Client: A tyrosine on one of the target's loops sits among the binder's side chains. What proteins are we looking at?

The target, a deazaflavin-dependent oxidoreductase of the nitroreductase family from Microbacteriaceae: MAEFHLTPLRRVADRAMAALARAGLAPGGAAELTVRGRTSGEPRSTPVTPLELGGRLHLLAPYGQVGWVRNLRVAGEATIRRGRTYRIRATELPAAEAAPVLREYVRRIPLVRPYIAAGPGDDLAAFEAVAADHPVFVIERIG

The starting minibinder: SEEEAMRRYLRDFVEGQFDLSDPEDRRLFRLFAPVNTAVMREVFKDDPELAAQFDRVLRELAQ

A model of the two together, with the target as the first chain:
């Protein structure tokens, strides 16, 4: 009844998410990460695309060591909302462990490719070489 | 209006990813701005109004 009058912001978000899903950036797995700001202490939210590999869930920062990454490094914990909301602990992976995850992101999510200087056909050494520019976290549910 | 809602949505997205009070984040935002524009133009190829609004917000935030 009132949904069409109360949610113009919701419609914009739905259009953006639908377009991203068609392009493979959020293949039905888009989530909202909320992390406490490292300076302000206030919650800050951002969309992320978790990726499952080897039975573990991961996050990638294509832009590099930006605000949410630095916040997550300091907090070590966050919440993720993907339908349900749950708490996570995040551990940043060293380059050798990040490389196979980063390659899988590039292979499975084409919209990540323009941000990363290694391509879907490259070997793990190429991804290890660029891993410092694209932080990868492994996450586990804790609540 | 829908344009104002779209601007707010895109601003919230950028400010969620980046800490624009940090000079390094501003540098990275500017560095990736052309890539973001190209990716969004492809993603929103059937919605050029949304693509144009994203580009406008990008320029404002890069100031």
């Amino acid at each position: 009844m009132a949904e069409f009058h109360l949610t113009p912001l919701r419609r914009v978000a739905d259009r953006a998410m639908a377009a991203l899903a068609r392009a493979g950036l959020a293949p039905g797995g888009a989530a909202e990460l909320t992390v406490r700001g490292r300076t302000s202490g206030e919650p800050r939210s951002t969309p992320v695309t978790p990726l499952e590999l080897g039975g573990r869930l991961h996050l990638l920062a294509p832009y590099g060591q930006v605000g949410w990454v630095r916040n997550l490094r300091v907090a070590g914990e966050a919440t993720i909302r993907r339908g349900r909301t749950y708490r996570i602990r995040a551990t940043e992976l060293p380059a050798a462990e990040a490389a196979p995850v980063l390659r899988e992101y590039v292979r499975r999510i084409p919209l990540v490719r323009p941000y990363i200087a290694a391509g879907p056909g490259d070997d793990l050494a190429a991804f290890e070489a660029v891993a410092a520019d694209h932080p990868v976290f492994v996450i586990e549910r804790i609540g | 209006s829908e344009e104002e809602a779209m601007r707010r949505y895109l601003r919230d997205f950028v400010e969620g990813q980046f800490d624009l009070s940090d000079p390094e984040d501003r540098r990275l935002f500017r560095l990736f701005a052309p890539v973001n524009t190209a990716v969004m133009r492809e993603v929103f190829k059937d919605d050029p109004e949304l693509a144009a609004q994203f580009d406008r917000v990008l320029r404002e935030l890069a100031q």

Consultant: That is target Tyr63. The binder's first two helices and their connecting loop cover it, a neighboring helix and several arginines. Every structure and binding effect here, however plausible, is computed rather than measured.

Client: Each round edits the current lead. What about p.Ala5Pro in helix 1 with p.Asp25Ser in helix 2?

Consultant: The pair is much less likely to bind, by the model, and has no reliable pose. Proline may distort the helix against target Pro8 and Leu9, while serine cannot keep Asp25's salt bridge to target Arg70. Either could be responsible.

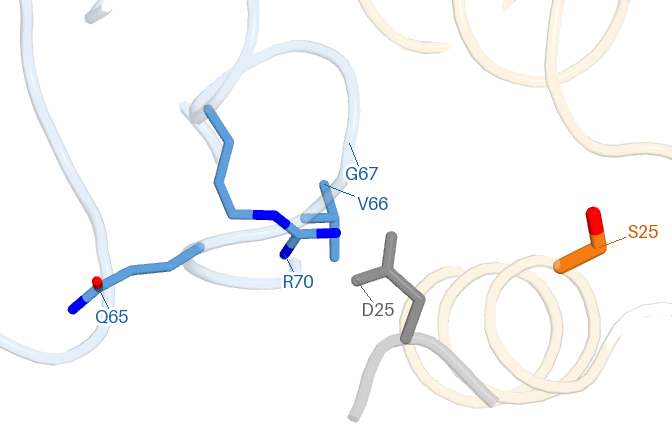
The p.Asp25Ser edit, overlaid on the earlier pose, near target Val66, Gly67 and Arg70, with old side chain gray, new orange and target blue. Throughout, dashed lines are the polar contacts of just the one model drawn; the text follows the consensus of the predictions, so the two can differ.

Client: And p.Leu28Ile, in helix 2?

Consultant: It is about level by the score, so the lead stays. Both hydrophobic side chains rest against target Val66.

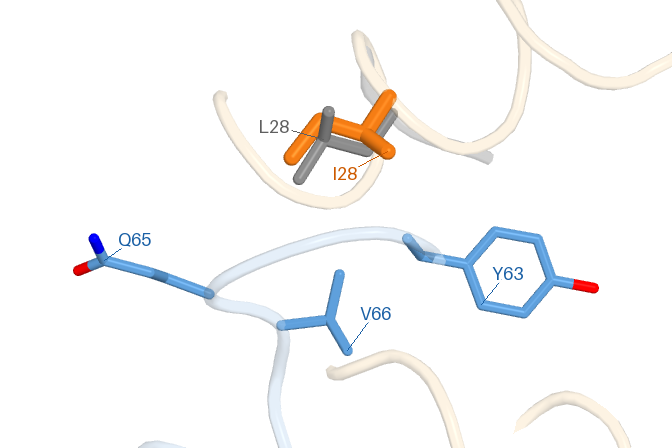
The p.Leu28Ile edit beside target Tyr63, Gln65 and Val66.

Client: What does p.Phe44Tyr do, at that helix's end?

Consultant: It is computed to be favorable and becomes the current lead. The ring still covers target Ala16 and Ala19, and the added hydroxyl hydrogen-bonds to Ala16's backbone. That may help, although contacts elsewhere also shift.

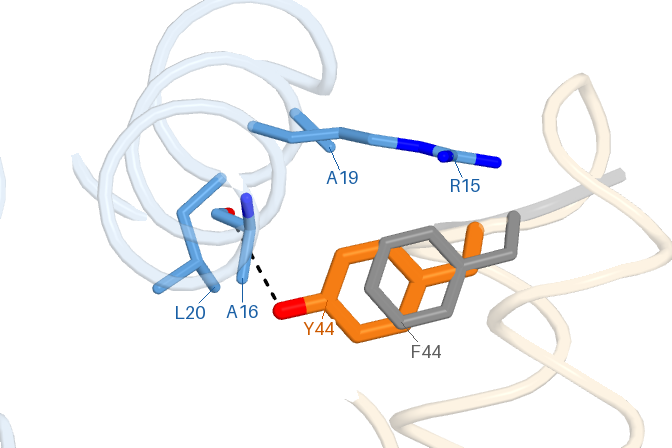
The p.Phe44Tyr edit beside target Arg15, Ala16, Ala19 and Leu20.

Client: How about p.Leu28Phe with p.Glu49Leu, in helix 3?

Consultant: They are far inferior by the score, with no trustworthy pose. Leucine cannot replace Glu49's salt bridge to target Arg15, and phenylalanine may crowd target Val66. The effects cannot be separated.

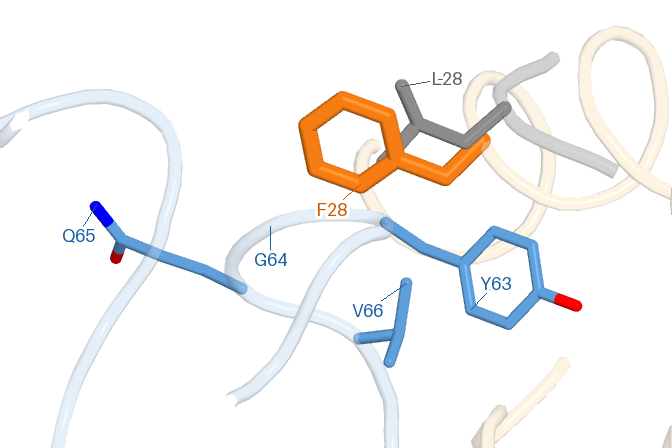
The p.Leu28Phe edit, overlaid on the earlier pose, near target Tyr63 through Val66.

Client: Next come p.Met6Ala in helix 1 and p.Glu24Gln, p.Leu31Arg and p.Phe32Leu in helix 2.

Consultant: This design is more likely to bind, by the model, and all four edits carry forward. Ala6 still meets target Val12, while Leu32 keeps target Tyr63 but gives up Tyr115. Gln24 only grazes the target, and position 31 still makes no lasting contact. Binder Glu2 and Asp22 gain salt bridges to target Arg11 and Arg38, respectively, while Tyr44's new hydrogen bond disappears. No single edit can take the credit.

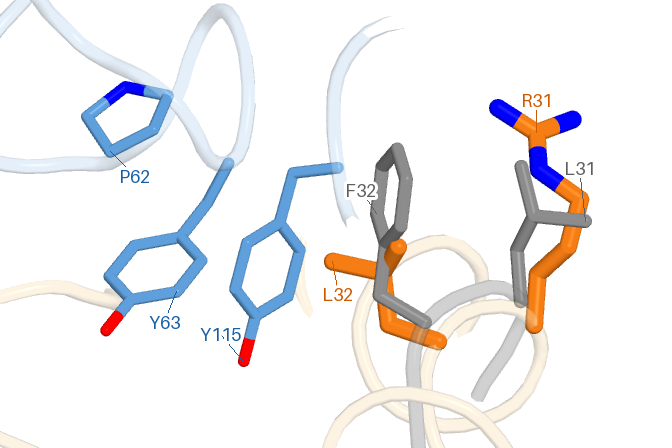
The p.Phe32Leu and p.Leu31Arg edits with target Pro62, Tyr63 and Tyr115.

Client: What about p.Asp19Val, in the connecting loop?

Consultant: It is computed to be strongly unfavorable. Aspartate pairs with target Arg38, whereas valine merely brushes target Gly67. Losing that charge pairing is the likely cost.

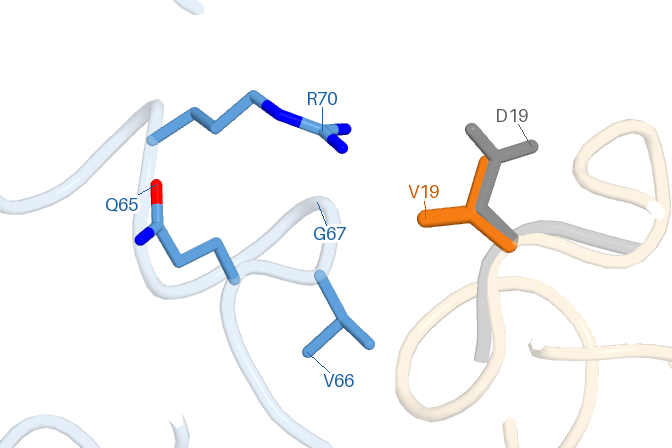
The p.Asp19Val edit, with the old binder overlaid on the new pose, near target Gln65, Val66, Gly67 and Arg70.

Client: And p.Phe18Trp in that loop, with p.Val35Thr in helix 2?

Consultant: The pair is superior by the score and becomes the current lead. Both keep their partners: target Tyr63 and Val66 for position 18, target Pro114 and Tyr115 for position 35. Tryptophan's broader ring may cover its patch better, and threonine adds polarity in a valine-like shape, but neither edit is isolated.

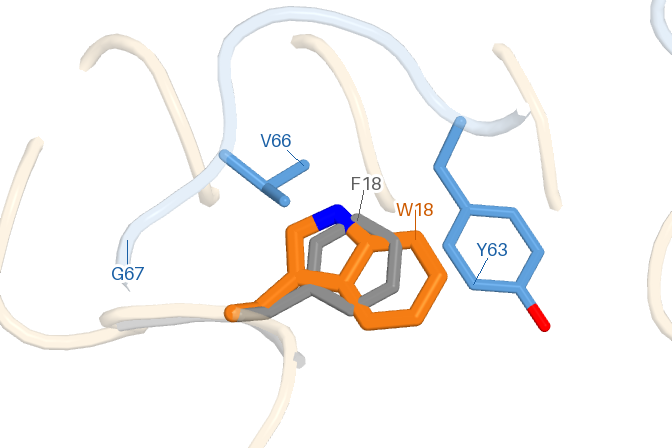
The p.Phe18Trp edit beside target Tyr63, Val66 and Gly67.

Client: What of p.Gln17His, ending helix 1, with p.Asn36Ser in helix 2?

Consultant: By the model, this variant is far less likely to bind. Gln17 hydrogen-bonds to target Thr46, Trp68 and the Pro47 backbone, and its own backbone bonds to target Gly67 and Trp68. Histidine packs nearby without those bonds. Ser36, like asparagine, still bonds to target Tyr115.

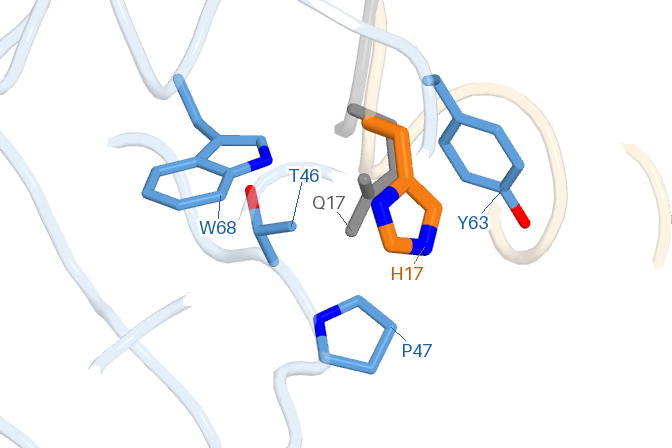
The p.Gln17His edit among target Thr46, Pro47, Tyr63 and Trp68.

Client: Suppose we combine p.Asp19Asn, p.Asp25Ala, p.Val43Thr and p.Asp46Phe?

Consultant: The set is computed to be very unfavorable, and its pose is uncertain. It removes charges facing target Arg38 and Arg70 and puts a hydroxyl where Val43 meets nonpolar target Ala19, Leu20 and Ala23. Asp46, in the following loop, only skims target Arg22. The lost charges are plausible culprits.

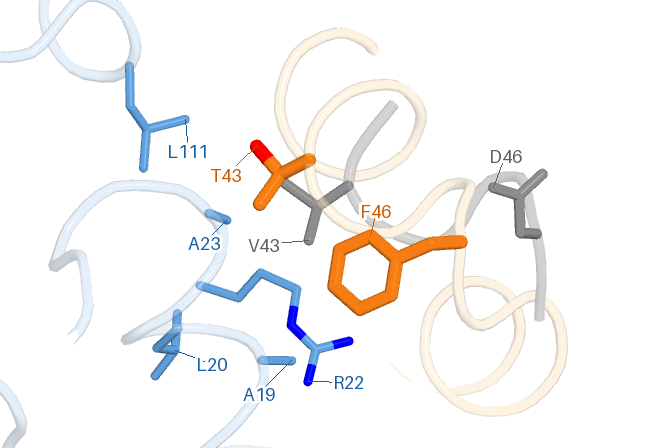
The p.Val43Thr and p.Asp46Phe edits with target Ala19, Leu20, Arg22, Ala23 and Leu111.

Client: And p.Gln17His alone?

Consultant: It is inferior by the score, though less so than with p.Asn36Ser. The hydrogen bonds again vanish, and binder Phe13 loses target Tyr63. Glutamine's flexible amide apparently reaches partners that the ring cannot.

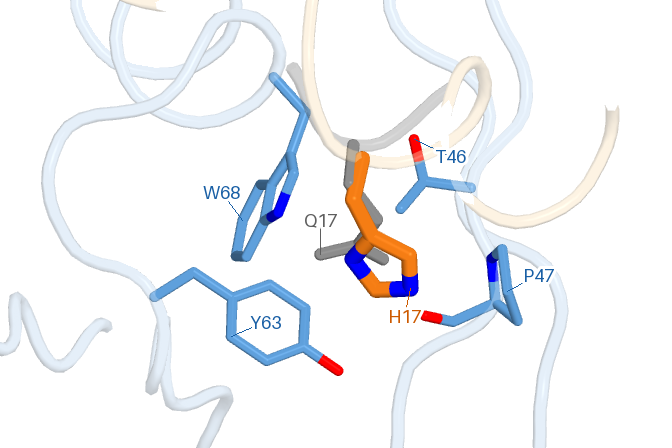
The p.Gln17His edit beside target Thr46, Pro47, Tyr63 and Trp68.

Client: How do p.Tyr9Phe, in helix 1, and p.Leu28Ile fare?

Consultant: They are less likely to bind, by the model. Phe9 keeps tyrosine's contacts with target Leu9, Val12, Ala13 and Ala16. Ile28 settles on target Val66, which Leu28 now only brushes, and binder Phe13 loses target Tyr63. Isoleucine's earlier neutrality points tentatively to the missing hydroxyl.

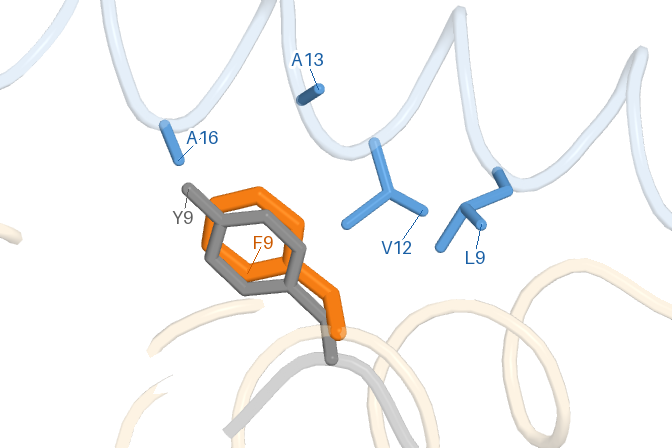
The p.Tyr9Phe edit against target Leu9, Val12, Ala13 and Ala16.

Client: What about p.Arg8Glu, also in helix 1?

Consultant: It is far inferior by the score and yields no dependable pose. Arg8 hardly reaches target Leu9, so contacts don't explain this. Reversing the charge might disturb the binder itself.

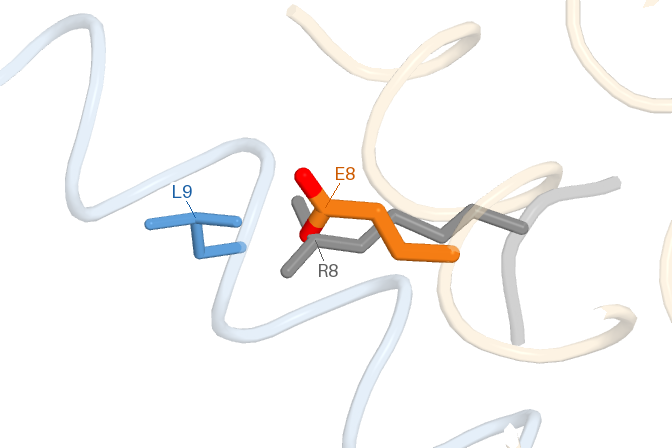
The p.Arg8Glu edit near target Leu9.

Client: And p.Ala6Tyr?

Consultant: That is computed to be strongly unfavorable. Tyrosine keeps target Val12 and adds packing and a hydrogen bond to target Arg15, yet binder Phe13 loses target Tyr63. The ring may shift the helix, so added contacts need not help.

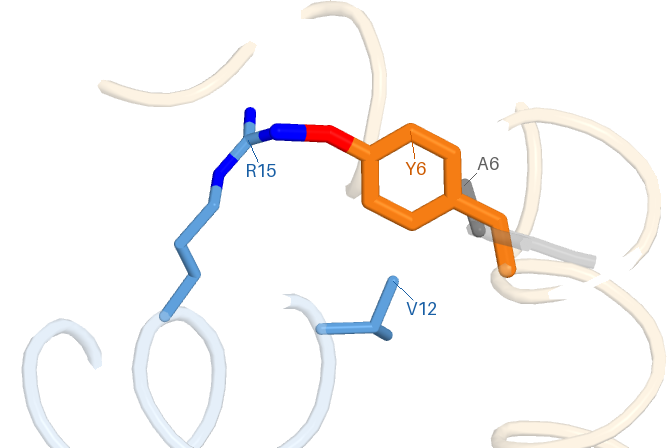
The p.Ala6Tyr edit beside target Val12 and Arg15.

Client: What about p.Ala5Leu, p.Ala6Phe, p.Glu15Tyr and p.Asp46Tyr together?

Consultant: The model makes them much less likely to bind, with no credible pose. The alanines sit against target Pro8, Leu9 and Val12, where bulk may clash. Glu15 has a backbone hydrogen bond with target Arg44, and Asp46 is peripheral. No individual cause is established.

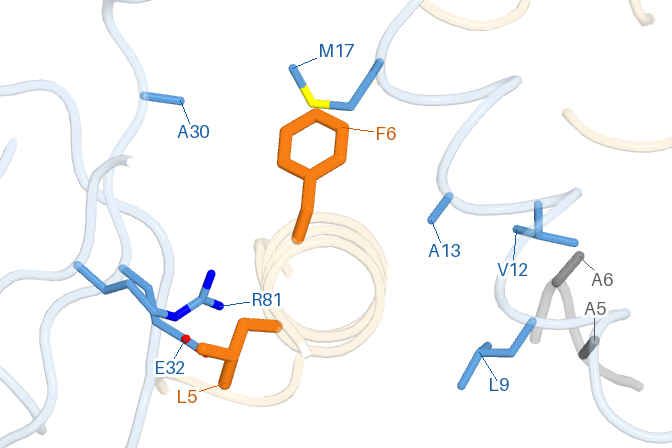
The p.Ala5Leu and p.Ala6Phe edits, overlaid on the earlier pose, with target residues including Leu9, Val12 and Ala13.

Client: How does p.Leu28Tyr do?

Consultant: By the score, it is much inferior. Leucine lightly touches the target loop from Tyr63 to Val66, whereas tyrosine leans on Gln65. An aromatic ring may be too large here, consistent with the phenylalanine round.

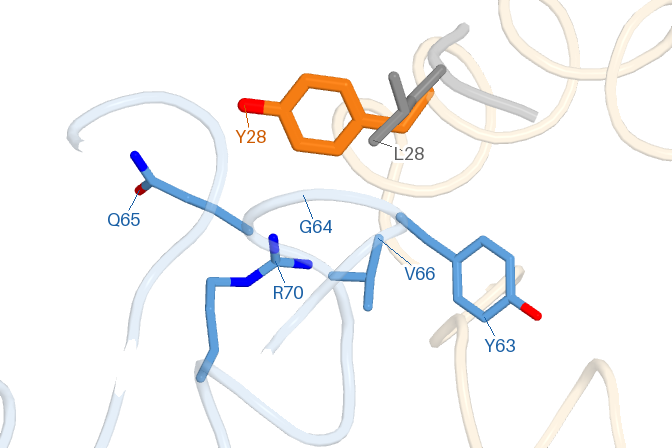
The p.Leu28Tyr edit near target Tyr63 through Val66 and Arg70.

Client: And p.Trp18Met?

Consultant: It is computed to be highly unfavorable. Methionine keeps target Val66 but loses Tyr63, and binder Asp19 loses its salt bridge to target Arg38, despite new packing elsewhere. An aromatic ring seems to hold this loop in position.

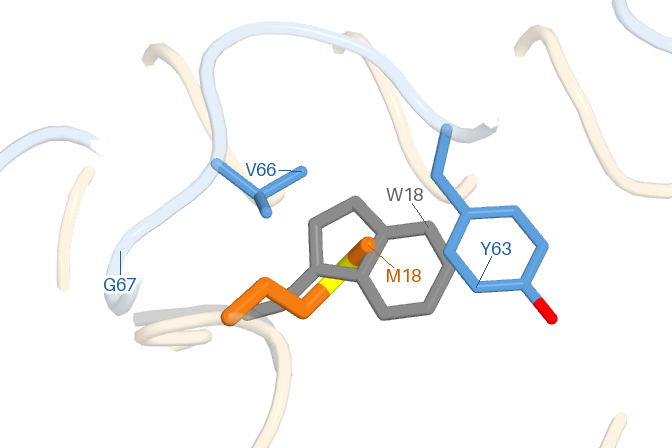
The p.Trp18Met edit beside target Tyr63, Val66 and Gly67.

Client: What about p.Arg8Lys, p.Glu15Leu, p.Gln17Tyr and p.Leu28Val?

Consultant: That combination is far less likely to bind, by the model. Tyr17 keeps its bonds to target Gly67 and Trp68 but loses those to Thr46 and Pro47. Leu15 drops the bond to target Arg44, Lys8 makes no lasting contact, and Val28 just grazes target Tyr63. The blame may be shared.

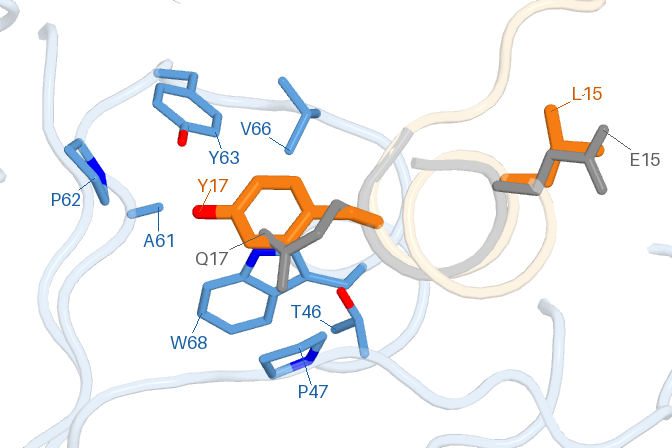
The p.Gln17Tyr and p.Glu15Leu edits with target residues including Thr46, Pro47, Tyr63 and Trp68.

Client: And p.Tyr9Phe with p.Asn36Ser?

Consultant: The pair is far inferior by the score. Phe9 keeps its packing and Ser36 still bonds to target Tyr115, so contacts offer no explanation. Both rounds containing Ser36 fare worse than related ones without it, which suggests asparagine matters.

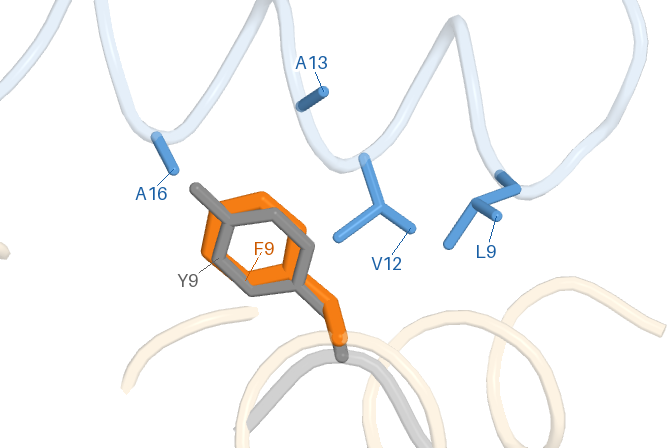
The p.Tyr9Phe edit beside target Leu9, Val12, Ala13 and Ala16.

Client: Which design is best overall?

Consultant: The lead from round seven, far superior to the start by the score, with a confidently predicted interface. It carries p.Met6Ala, p.Phe18Trp, p.Glu24Gln, p.Leu31Arg, p.Phe32Leu, p.Val35Thr and p.Phe44Tyr.

Its sequence: SEEEAARRYLRDFVEGQWDLSDPQDRRLFRRLAPTNTAVMREVYKDDPELAAQFDRVLRELAQ

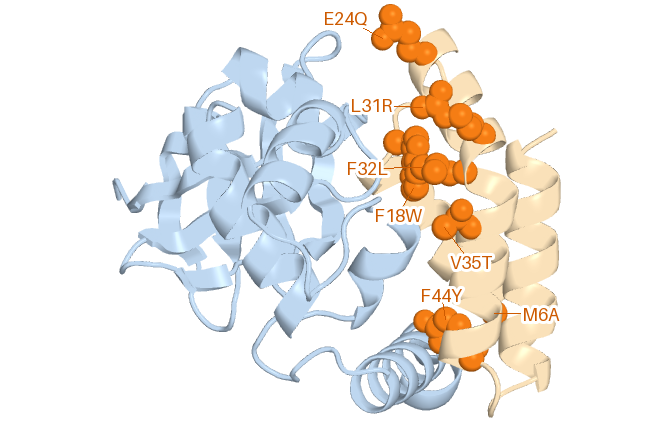
The final complex, target pale blue and binder pale orange, with side chains changed from the start as orange spheres.

Client: So what does this target want from a binder?

Consultant: The predictions favor glutamine at binder position 17, bonding to target Thr46, Pro47 and Trp68, and an aromatic at 18 against target Tyr63 and Val66. They favor aspartate at 19 for target Arg38, while the aspartates at 22 and 25 pair with target Arg70. Against the target's helix, they favor tyrosine at 44 and, more tentatively, tyrosine at 9 and alanines at 5 and 6. Binder Thr35, Asn36 and Val39 meet target Tyr115, with asparagine apparently preferable to serine. They disfavor aromatic rings at 6 or 28, histidine at 17, methionine at 18, glutamate at 8, and replacing the aspartate at 19 with valine.